The target is a CHY-type domain-containing protein from Corynebacterium.

Target sequence: MKIRGAIDAEGRCKHWHSPLDVVANKCANCGEYFACALCHAELTDHEFGPMLVDAPAALCGSCDLEMDYRLYSSVEACPQCGHMFNPGCSAHAGIYFQVTS

Starting antibody Fv, numbered sequentially along each chain: VH: QVQLQQWGAGLLKPSETLSLTCAVYGGSFSHYYWSWIRQPPGKGLEWIGEISPSGSTKYNPSLKSRVTMSVDTSKNQFSLKVSSVTAADTAVYFCARIVGDFGEMDVWGKGTTVTVSS VL: QSVLTQPPSASGTPGQRVSISCSGSSSYTGKYIVWWYQQLPGTAPKLLIFFNKRRPSGVPDRFSGSKSGTSASLAISGLRSEDEADYYCAARDLKENIDVFGTGTKVTVL

In silico complex, binder last:
Amino acid sequence: MKIRGAIDAEGRCKHWHSPLDVVANKCANCGEYFACALCHAELTDHEFGPMLVDAPAALCGSCDLEMDYRLYSSVEACPQCGHMFNPGCSAHAGIYFQVTS
Amino acid sequence: QVQLQQWGAGLLKPSETLSLTCAVYGGSFSHYYWSWIRQPPGKGLEWIGEISPSGSTKYNPSLKSRVTMSVDTSKNQFSLKVSSVTAADTAVYFCARIVGDFGEMDVWGKGTTVTVSS
Amino acid sequence: QSVLTQPPSASGTPGQRVSISCSGSSSYTGKYIVWWYQQLPGTAPKLLIFFNKRRPSGVPDRFSGSKSGTSASLAISGLRSEDEADYYCAARDLKENIDVFGTGTKVTVL
Repeated sequence: MKIRGAIDAEGRCKHWHSPLDVVANKCANCGEYFACALCHAELTDHEFGPMLVDAPAALCGSCDLEMDYRLYSSVEACPQCGHMFNPGCSAHAGIYFQVTS
Repeated sequence: QVQLQQWGAGLLKPSETLSLTCAVYGGSFSHYYWSWIRQPPGKGLEWIGEISPSGSTKYNPSLKSRVTMSVDTSKNQFSLKVSSVTAADTAVYFCARIVGDFGEMDVWGKGTTVTVSS
Repeated sequence: QSVLTQPPSASGTPGQRVSISCSGSSSYTGKYIVWWYQQLPGTAPKLLIFFNKRRPSGVPDRFSGSKSGTSASLAISGLRSEDEADYYCAARDLKENIDVFGTGTKVTVL
């Protein structure tokens, strides 16, 4: 999977590159995965668009598993490869997906 | 509930080194980035820098030559040193938690007043 | 140089709408992600808005953020006496990869 803004094979970027920063999110307005929101702002000329909740739009950069909102918001680690996720990603899951507020 | 407790010497003489520590309670240290921010009396907020839990740093260019931040993961702590202080370094100093991806500072310490006198 | 300029003050009476602008010089990308922080008298700042317009849990919906180009705005509708505080915008300078706070706005409730 291509992750825009990544500086390594697992999706870390120049803004956020701790060992757990391996989740990428898809923008609904362009259909591409980005390593972080700052990468999207730097690389594009549009706002980050949230995906439908049942769309596979969160990506484990370690193993390329795509996840919808229900799966992504319910896990602390990739259910396929076991790589831990940054819990800050779960704090933002409701922003990357079109959830009711 | 995550809390940030901060401490350090509050009264310094010119040329001394300011040293502050922030401890993280009730939450993960390794899952967030950490920041120091200061506010001189009656003035606005000034970002000092940030540090990853693995020790990677970014500093405000106007302060970079005098600033060092560090982490102690065994104690869930991060620290700030500012060398060669002057009266211009008098401020309230805050530590804060940075949530990755969007970069918001969602939890702040209560502040430590540092005064540089003669 | 100042990167993010805010008016030094704004005021309103209870129930009114107050808006605070946040203006930055164009950087290499020309776009910012903007946060807003509220600082009540004698306290630490508190996150109010992130990602231009998103509210964290617990922030009432009478606080709203918007952005157009390199200019951002915070609006407080239904102004209340507890909204009297200093308000700071902040953004990441994408060229330097550092955070910058705005100059700050003192909101007074008359």

All structures and binding outcomes here are computational estimates, and none has been measured.

## Mutant 1

Problem: What follows from VH Y33→E + VH G103→S + VL R92→K + VL L94→F, spread over CDR-H1, CDR-H3 and CDR-L3?

Solution: The set is predicted to be damaging. In the starting design, VH Y33 rests against target W16 and S18 and hydrogen-bonds to D21 and the backbone of H17 and S18. VH G103 grazes target W16, VL R92 meets target L38, and VL L94 meets target A41 and E42. The mutant cannot be placed reliably, and no single change can be blamed.

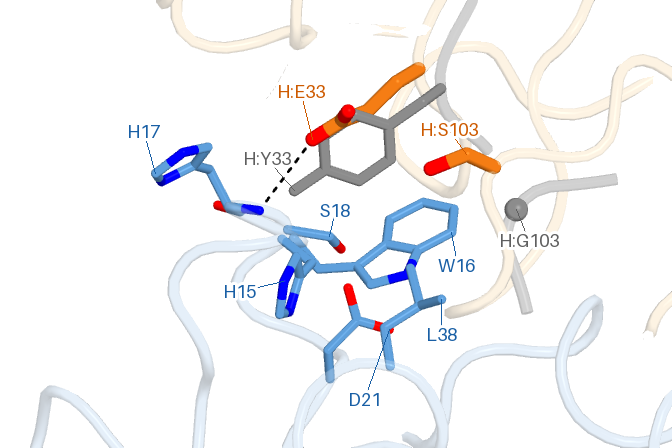
VH Y33→E + VH G103→S near target W16, H17, D21 and L38, with old side chains gray, new ones orange and target residues blue. The close-ups each come from a single predicted structure, whose polar contacts are dashed; a bond that most other predictions lack is treated as absent in the text.

## Mutant 2

Problem: How does VH Y33→E fare alone?

Solution: It too is predicted to be damaging, and its binding geometry is uncertain. Glutamate lacks the ring that lay against target W16 and probably cannot reproduce tyrosine's hydrogen bonds. This change could account for the previous result, though that does not clear the others.

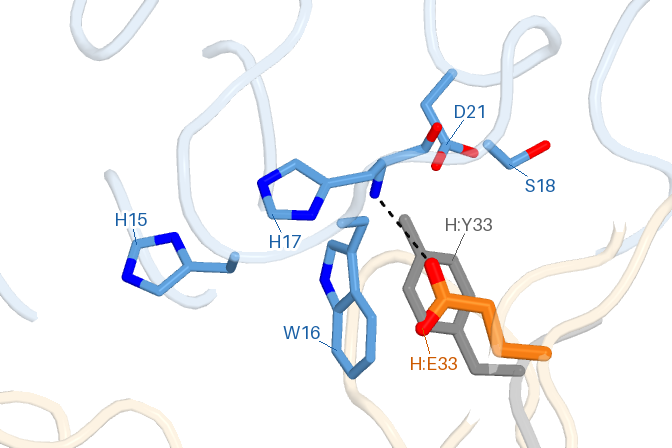
VH Y33→E beside target H15, W16, H17, S18 and D21.

## Mutant 3

Problem: What is the effect of VH Y32→F + VH S56→N + VH D101→M + VL L94→F, which alters every VH loop and CDR-L3?

Solution: Severe damage is predicted, with no dependable model of the complex. VH D101 lies against target C36 and Y96 and hydrogen-bonds to Y96 and the A37 backbone, a polar role that methionine is unlikely to fill. However, the bond from VH S56 to target H17, the faint touch of VH Y32 on target P87 and the VL L94 contacts are also at stake.

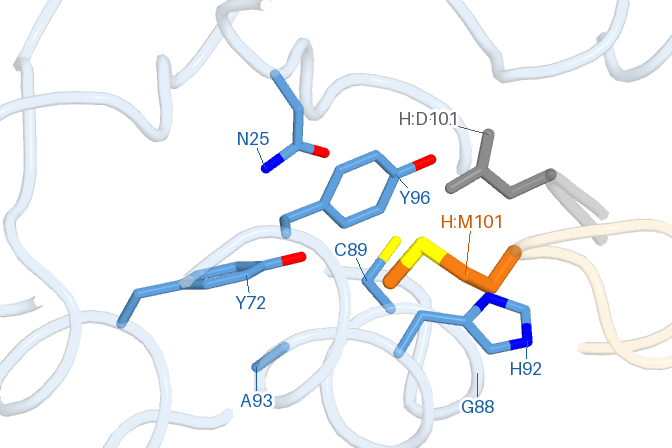
VH D101→M laid onto the earlier design's pose, near target C89, H92 and Y96.

## Mutant 4

Problem: What does a positive charge in CDR-H1, VH Y33→K, do?

Solution: Lysine is predicted to be very damaging. It might seem a natural partner for target D21, yet no convincing arrangement emerges. Since both charges do poorly, losing tyrosine's shape and bonding is the likely common cause. The contacts do not explain why lysine costs more.

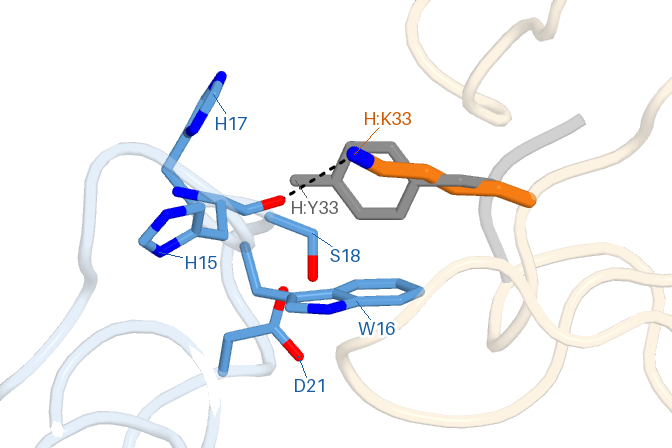
VH Y33→K with target W16, H17, S18 and D21.

## Mutant 5

Problem: How does the design respond to VH V99→S + VH G100→S + VH D101→S in CDR-H3, together with VL T29→N in CDR-L1?

Solution: The combination is predicted to be highly damaging and leaves the binder's placement unresolved. Originally VH V99 sits against target G88 and H92, and the VH G100 backbone bonds to that histidine, while VL T29 has no consistent contact. The serines remove a hydrophobic side chain, glycine's flexibility and the VH D101 carboxylate, any of which could matter.

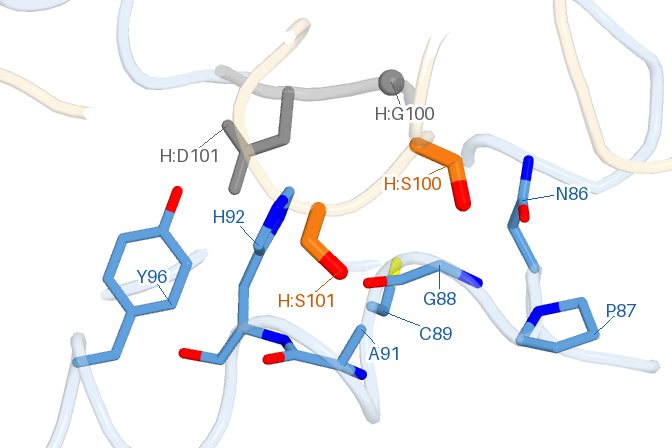
VH D101→S + VH G100→S laid onto the earlier design's pose, near target N86, P87, H92 and Y96.

## Mutant 6

Problem: What happens with a small hydrophobic residue, VH Y33→V?

Solution: Valine is predicted to be damaging. Its contacts cannot be assigned with confidence, but it is short and has no hydroxyl to offer target D21. Hydrophobicity alone appears insufficient here.

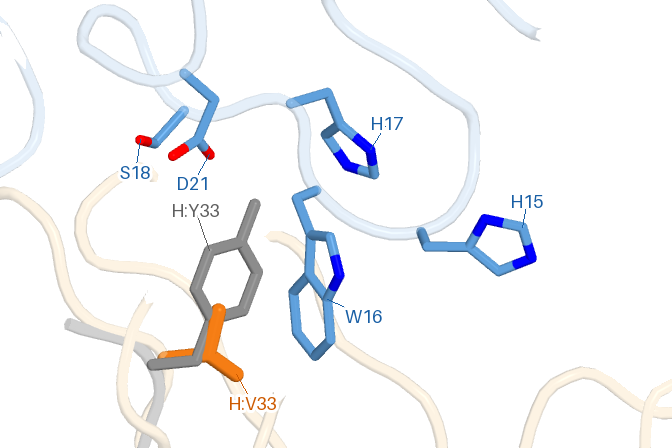
VH Y33→V laid onto the earlier design's pose, beside target W16, S18 and D21.

## Mutant 7

Problem: What comes of exchanging rings in CDR-H3 with VH F102→H?

Solution: The exchange is predicted to be severely damaging. Phenylalanine nestles among target A37, H92, I95 and Y96, a largely hydrophobic, helical surface. The smaller, more polar histidine probably fills this site poorly, although there is no trustworthy structure to confirm it.

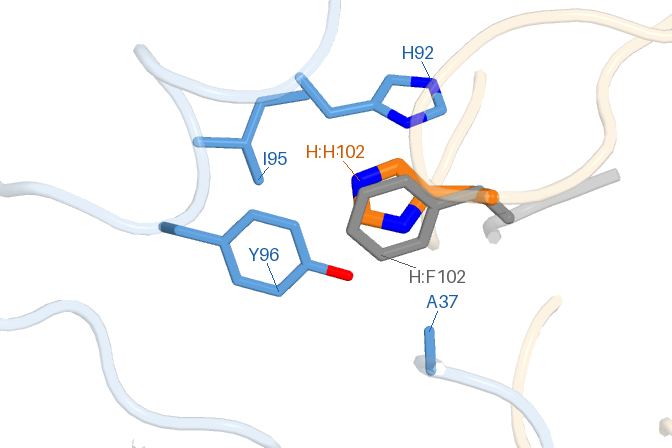
VH F102→H laid onto the earlier design's pose, among target A37, H92, I95 and Y96.

## Mutant 8

Problem: How does VH Y33→N + VH D101→W + VL I33→L + VL R54→Y turn out?

Solution: Heavy damage is predicted, and the new contacts are uncertain. In the starting design, VL I33 in CDR-L1 touches target A37 and L38, and VL R54 in CDR-L2 touches target I95. Losing the VH Y33 ring and forcing tryptophan into the small polar site of VH D101 are plausible causes, but neither is isolated.

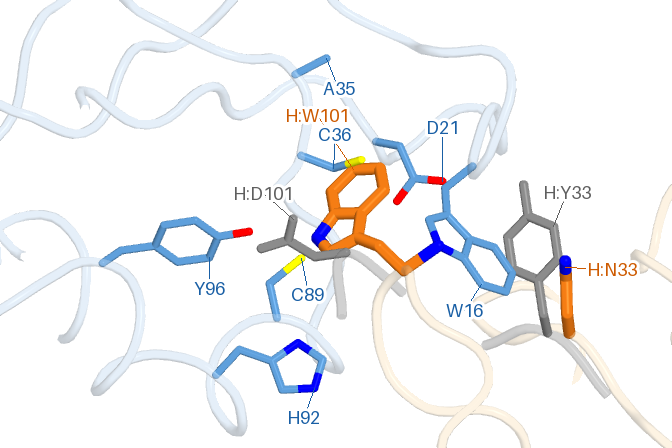
VH D101→W + VH Y33→N with target W16, D21, C36, H92 and Y96.

## Mutant 9

Problem: What about VH Y33→H + VH V99→L + VH G100→S + VL I33→E?

Solution: These changes are predicted to be very damaging together, and yield no settled complex. Histidine keeps a ring but lacks tyrosine's reach, while glutamate brings charge to a position facing the nonpolar target A37 and L38. The CDR-H3 changes may also contribute. The starting design remains the best design so far.

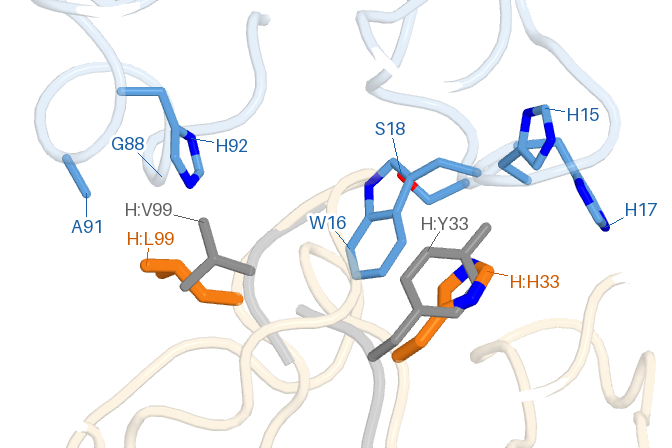
VH Y33→H + VH V99→L near target W16, S18, G88 and H92.

## Mutant 10

Problem: What does VH S52→E do in CDR-H2?

Solution: It is predicted to be advantageous and is carried forward. Serine has no lasting contact, whereas the longer glutamate hydrogen-bonds to target H17. New bonds also link VH K58 to the target H15 backbone and VH D101 to target H92. These gains apparently outweigh the lost contacts of VH H31, P53 and S56 with target N86, S18 and H17, respectively.

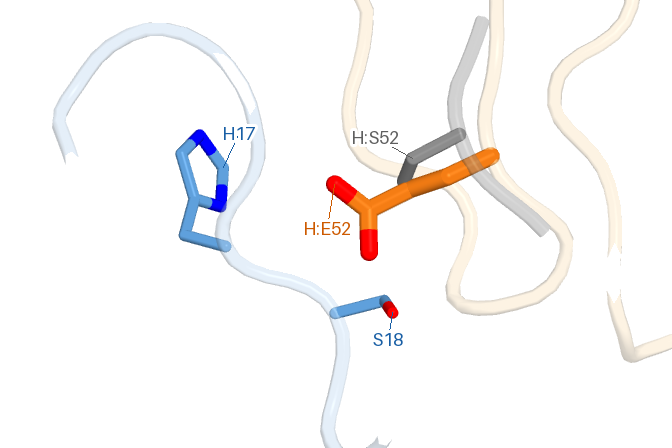
VH S52→E beside target H17 and S18.

## Mutant 11

Problem: How does shortening a CDR-H3 acid, VH E104→D, compare with the best design so far?

Solution: The change is predicted to be tolerated, with no clear gain, and is not kept. Aspartate retains the hydrogen bond to target H92 but no longer lies against it, while VL F50 now does. VH D101 loses its bonds to target H92 and the A37 backbone. Either acid seems adequate here.

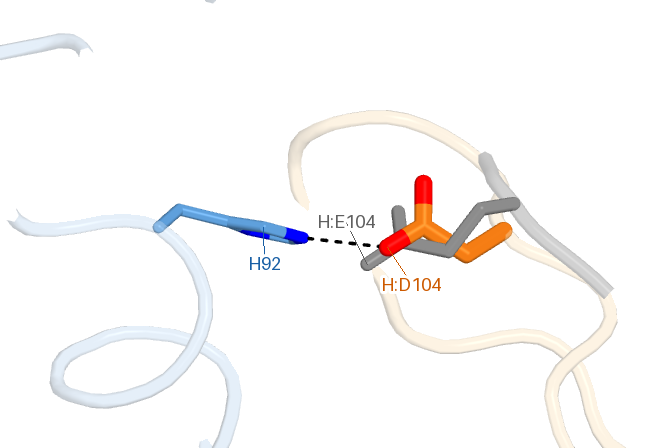
VH E104→D next to target H92.

## Mutant 12

Problem: What results from VH G100→P in CDR-H3?

Solution: Proline is predicted to be advantageous, and joins VH E52 in the best design so far. By this stage the glycine only brushes target W16, N86, G88 and H92, whereas the proline ring settles against N86 and P87. The added contact probably helps, and proline may also stiffen the loop in a suitable shape.

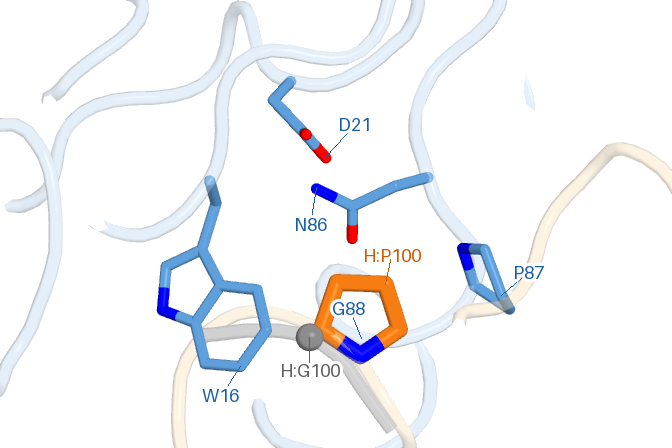
VH G100→P with target W16, N86, P87 and G88.

## Mutant 13

Problem: What is the outcome of VL Y28→N + VL T29→S + VL I33→V + VL R54→Y, in CDR-L1 and CDR-L2?

Solution: The group is predicted to be advantageous, and all of it is kept. VL positions 28 and 29 have no stable contact before or after. VL V33 only skims target L38 and A41, where isoleucine pressed on A37 and L38, and VL Y54 preserves the contact with target I95. Nearby, VL K53 gains a salt bridge to target E47, VL F51 shifts from target I95 to A37, and VL R92 leaves target L38. This rearrangement may explain the benefit, but no individual change can claim it.

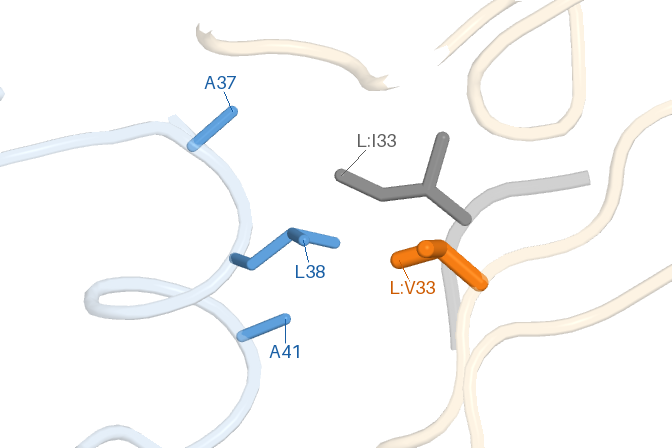
VL I33→V near target A37, L38 and A41.

## Mutant 14

Problem: How does VH V99→L + VH P100→S + VH E104→K + VL V33→I fare?

Solution: It is predicted to be severely damaging, with no reliable placement. The mutant removes the proline, now resting on target W16, N86 and P87, and reverses the charge of the acid bonded to target H92. It also enlarges VH V99 and VL V33, which touch the target only lightly. The proline and acid are the likelier culprits, though the effects cannot be separated.

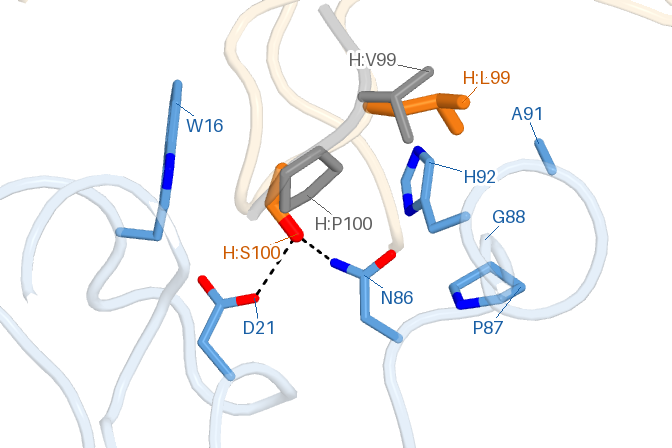
VH P100→S + VH V99→L among target W16, N86, P87 and H92.

## Mutant 15

Problem: What does lengthening a CDR-L3 amide, VL N97→Q, do?

Solution: Glutamine is predicted to be damaging. Asparagine bonds to the target K14 backbone and lies against H15, while glutamine bonds to target H15 and E42 instead. VH H31 and V99 gain contacts, but VH Y32 and P100 lose their packing with target P87, as does VH Y33 with target S18. The extra length may nudge the binder into a poorer overall fit.

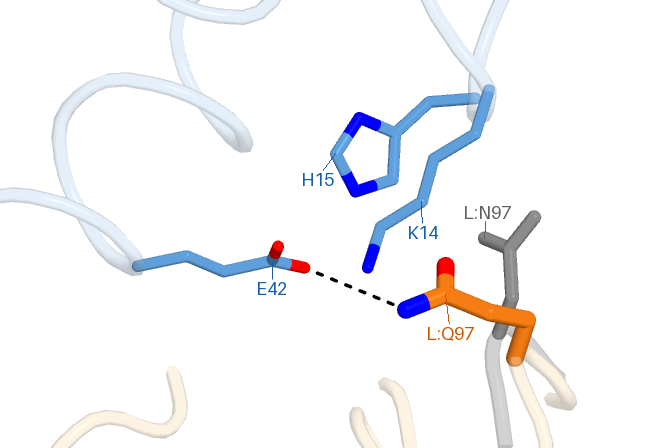
VL N97→Q with target K14, H15 and E42.

## Mutant 16

Problem: What is the effect of VH S30→M in CDR-H1?

Solution: The prediction is that it is damaging. Serine grazes target L20, and methionine finds no regular partner. So small a difference in contacts does not explain the result.

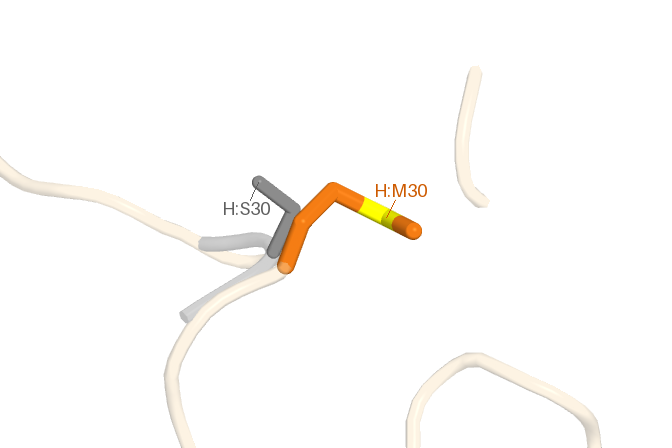
VH S30→M, with no target residue close enough to be drawn.

## Mutant 17

Problem: What happens with VH P100→D in CDR-H3?

Solution: Aspartate is predicted to be highly damaging. It still meets target W16 and N86, and even hydrogen-bonds to N86, but it loses P87 and puts a negative charge close to target D21. VH D101 also loses its hold on target H92, and VH E104 no longer lies against that residue. Charge repulsion and a looser loop are both plausible causes.

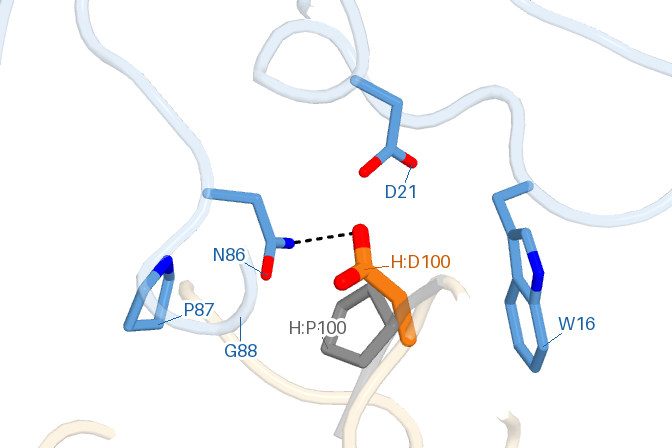
VH P100→D near target W16, D21, N86 and P87.

## What the target wants

The best design overall is mutant 13, which carries VH S52→E + VH G100→P + VL Y28→N + VL T29→S + VL I33→V + VL R54→Y. Its interface is confidently modelled, and it is predicted to be a large improvement on the start.

Final sequence: VH: QVQLQQWGAGLLKPSETLSLTCAVYGGSFSHYYWSWIRQPPGKGLEWIGEIEPSGSTKYNPSLKSRVTMSVDTSKNQFSLKVSSVTAADTAVYFCARIVPDFGEMDVWGKGTTVTVSS VL: QSVLTQPPSASGTPGQRVSISCSGSSSNSGKYVVWWYQQLPGTAPKLLIFFNKYRPSGVPDRFSGSKSGTSASLAISGLRSEDEADYYCAARDLKENIDVFGTGTKVTVL

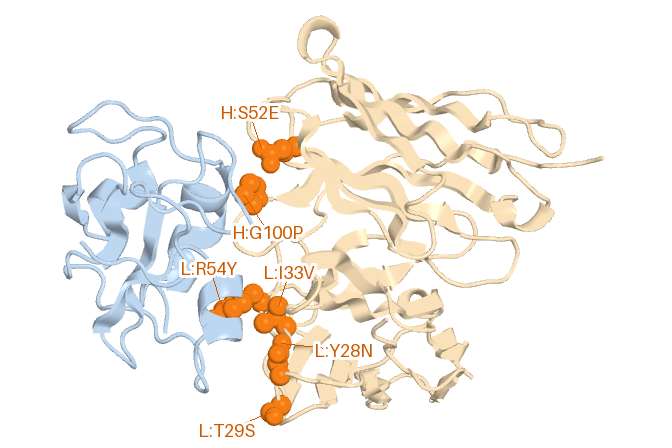
The whole final complex, with the target pale blue, the binder pale orange and side chains that differ from the start as orange spheres.

The predictions favor aromatic anchors: tyrosine at VH 33 for packing and hydrogen bonding along the target loop from W16 to D21, and phenylalanine at VH 102 against target A37, H92, I95 and Y96. They also favor glutamate at VH 52 to reach target H17, proline at VH 100 against target N86 and P87, and the short asparagine at VL 97 beside target K14 and H15.

Either acid at VH 104 serves target H92. Aspartate at VH 101 looks worth keeping for its hydrogen bonds, although it is only ever replaced alongside other changes. The retained VL changes are supported as a group, in an arrangement with aromatic residues over target A37, L38 and I95 and with VL K53 paired to target E47.

The predictions argue against charged or small residues at VH 33, histidine at VH 102, an acid at VH 100 near target D21, glutamine at VL 97 and methionine at VH 30. They also suggest that a new hydrogen bond is no guarantee of improvement when the surrounding fit suffers.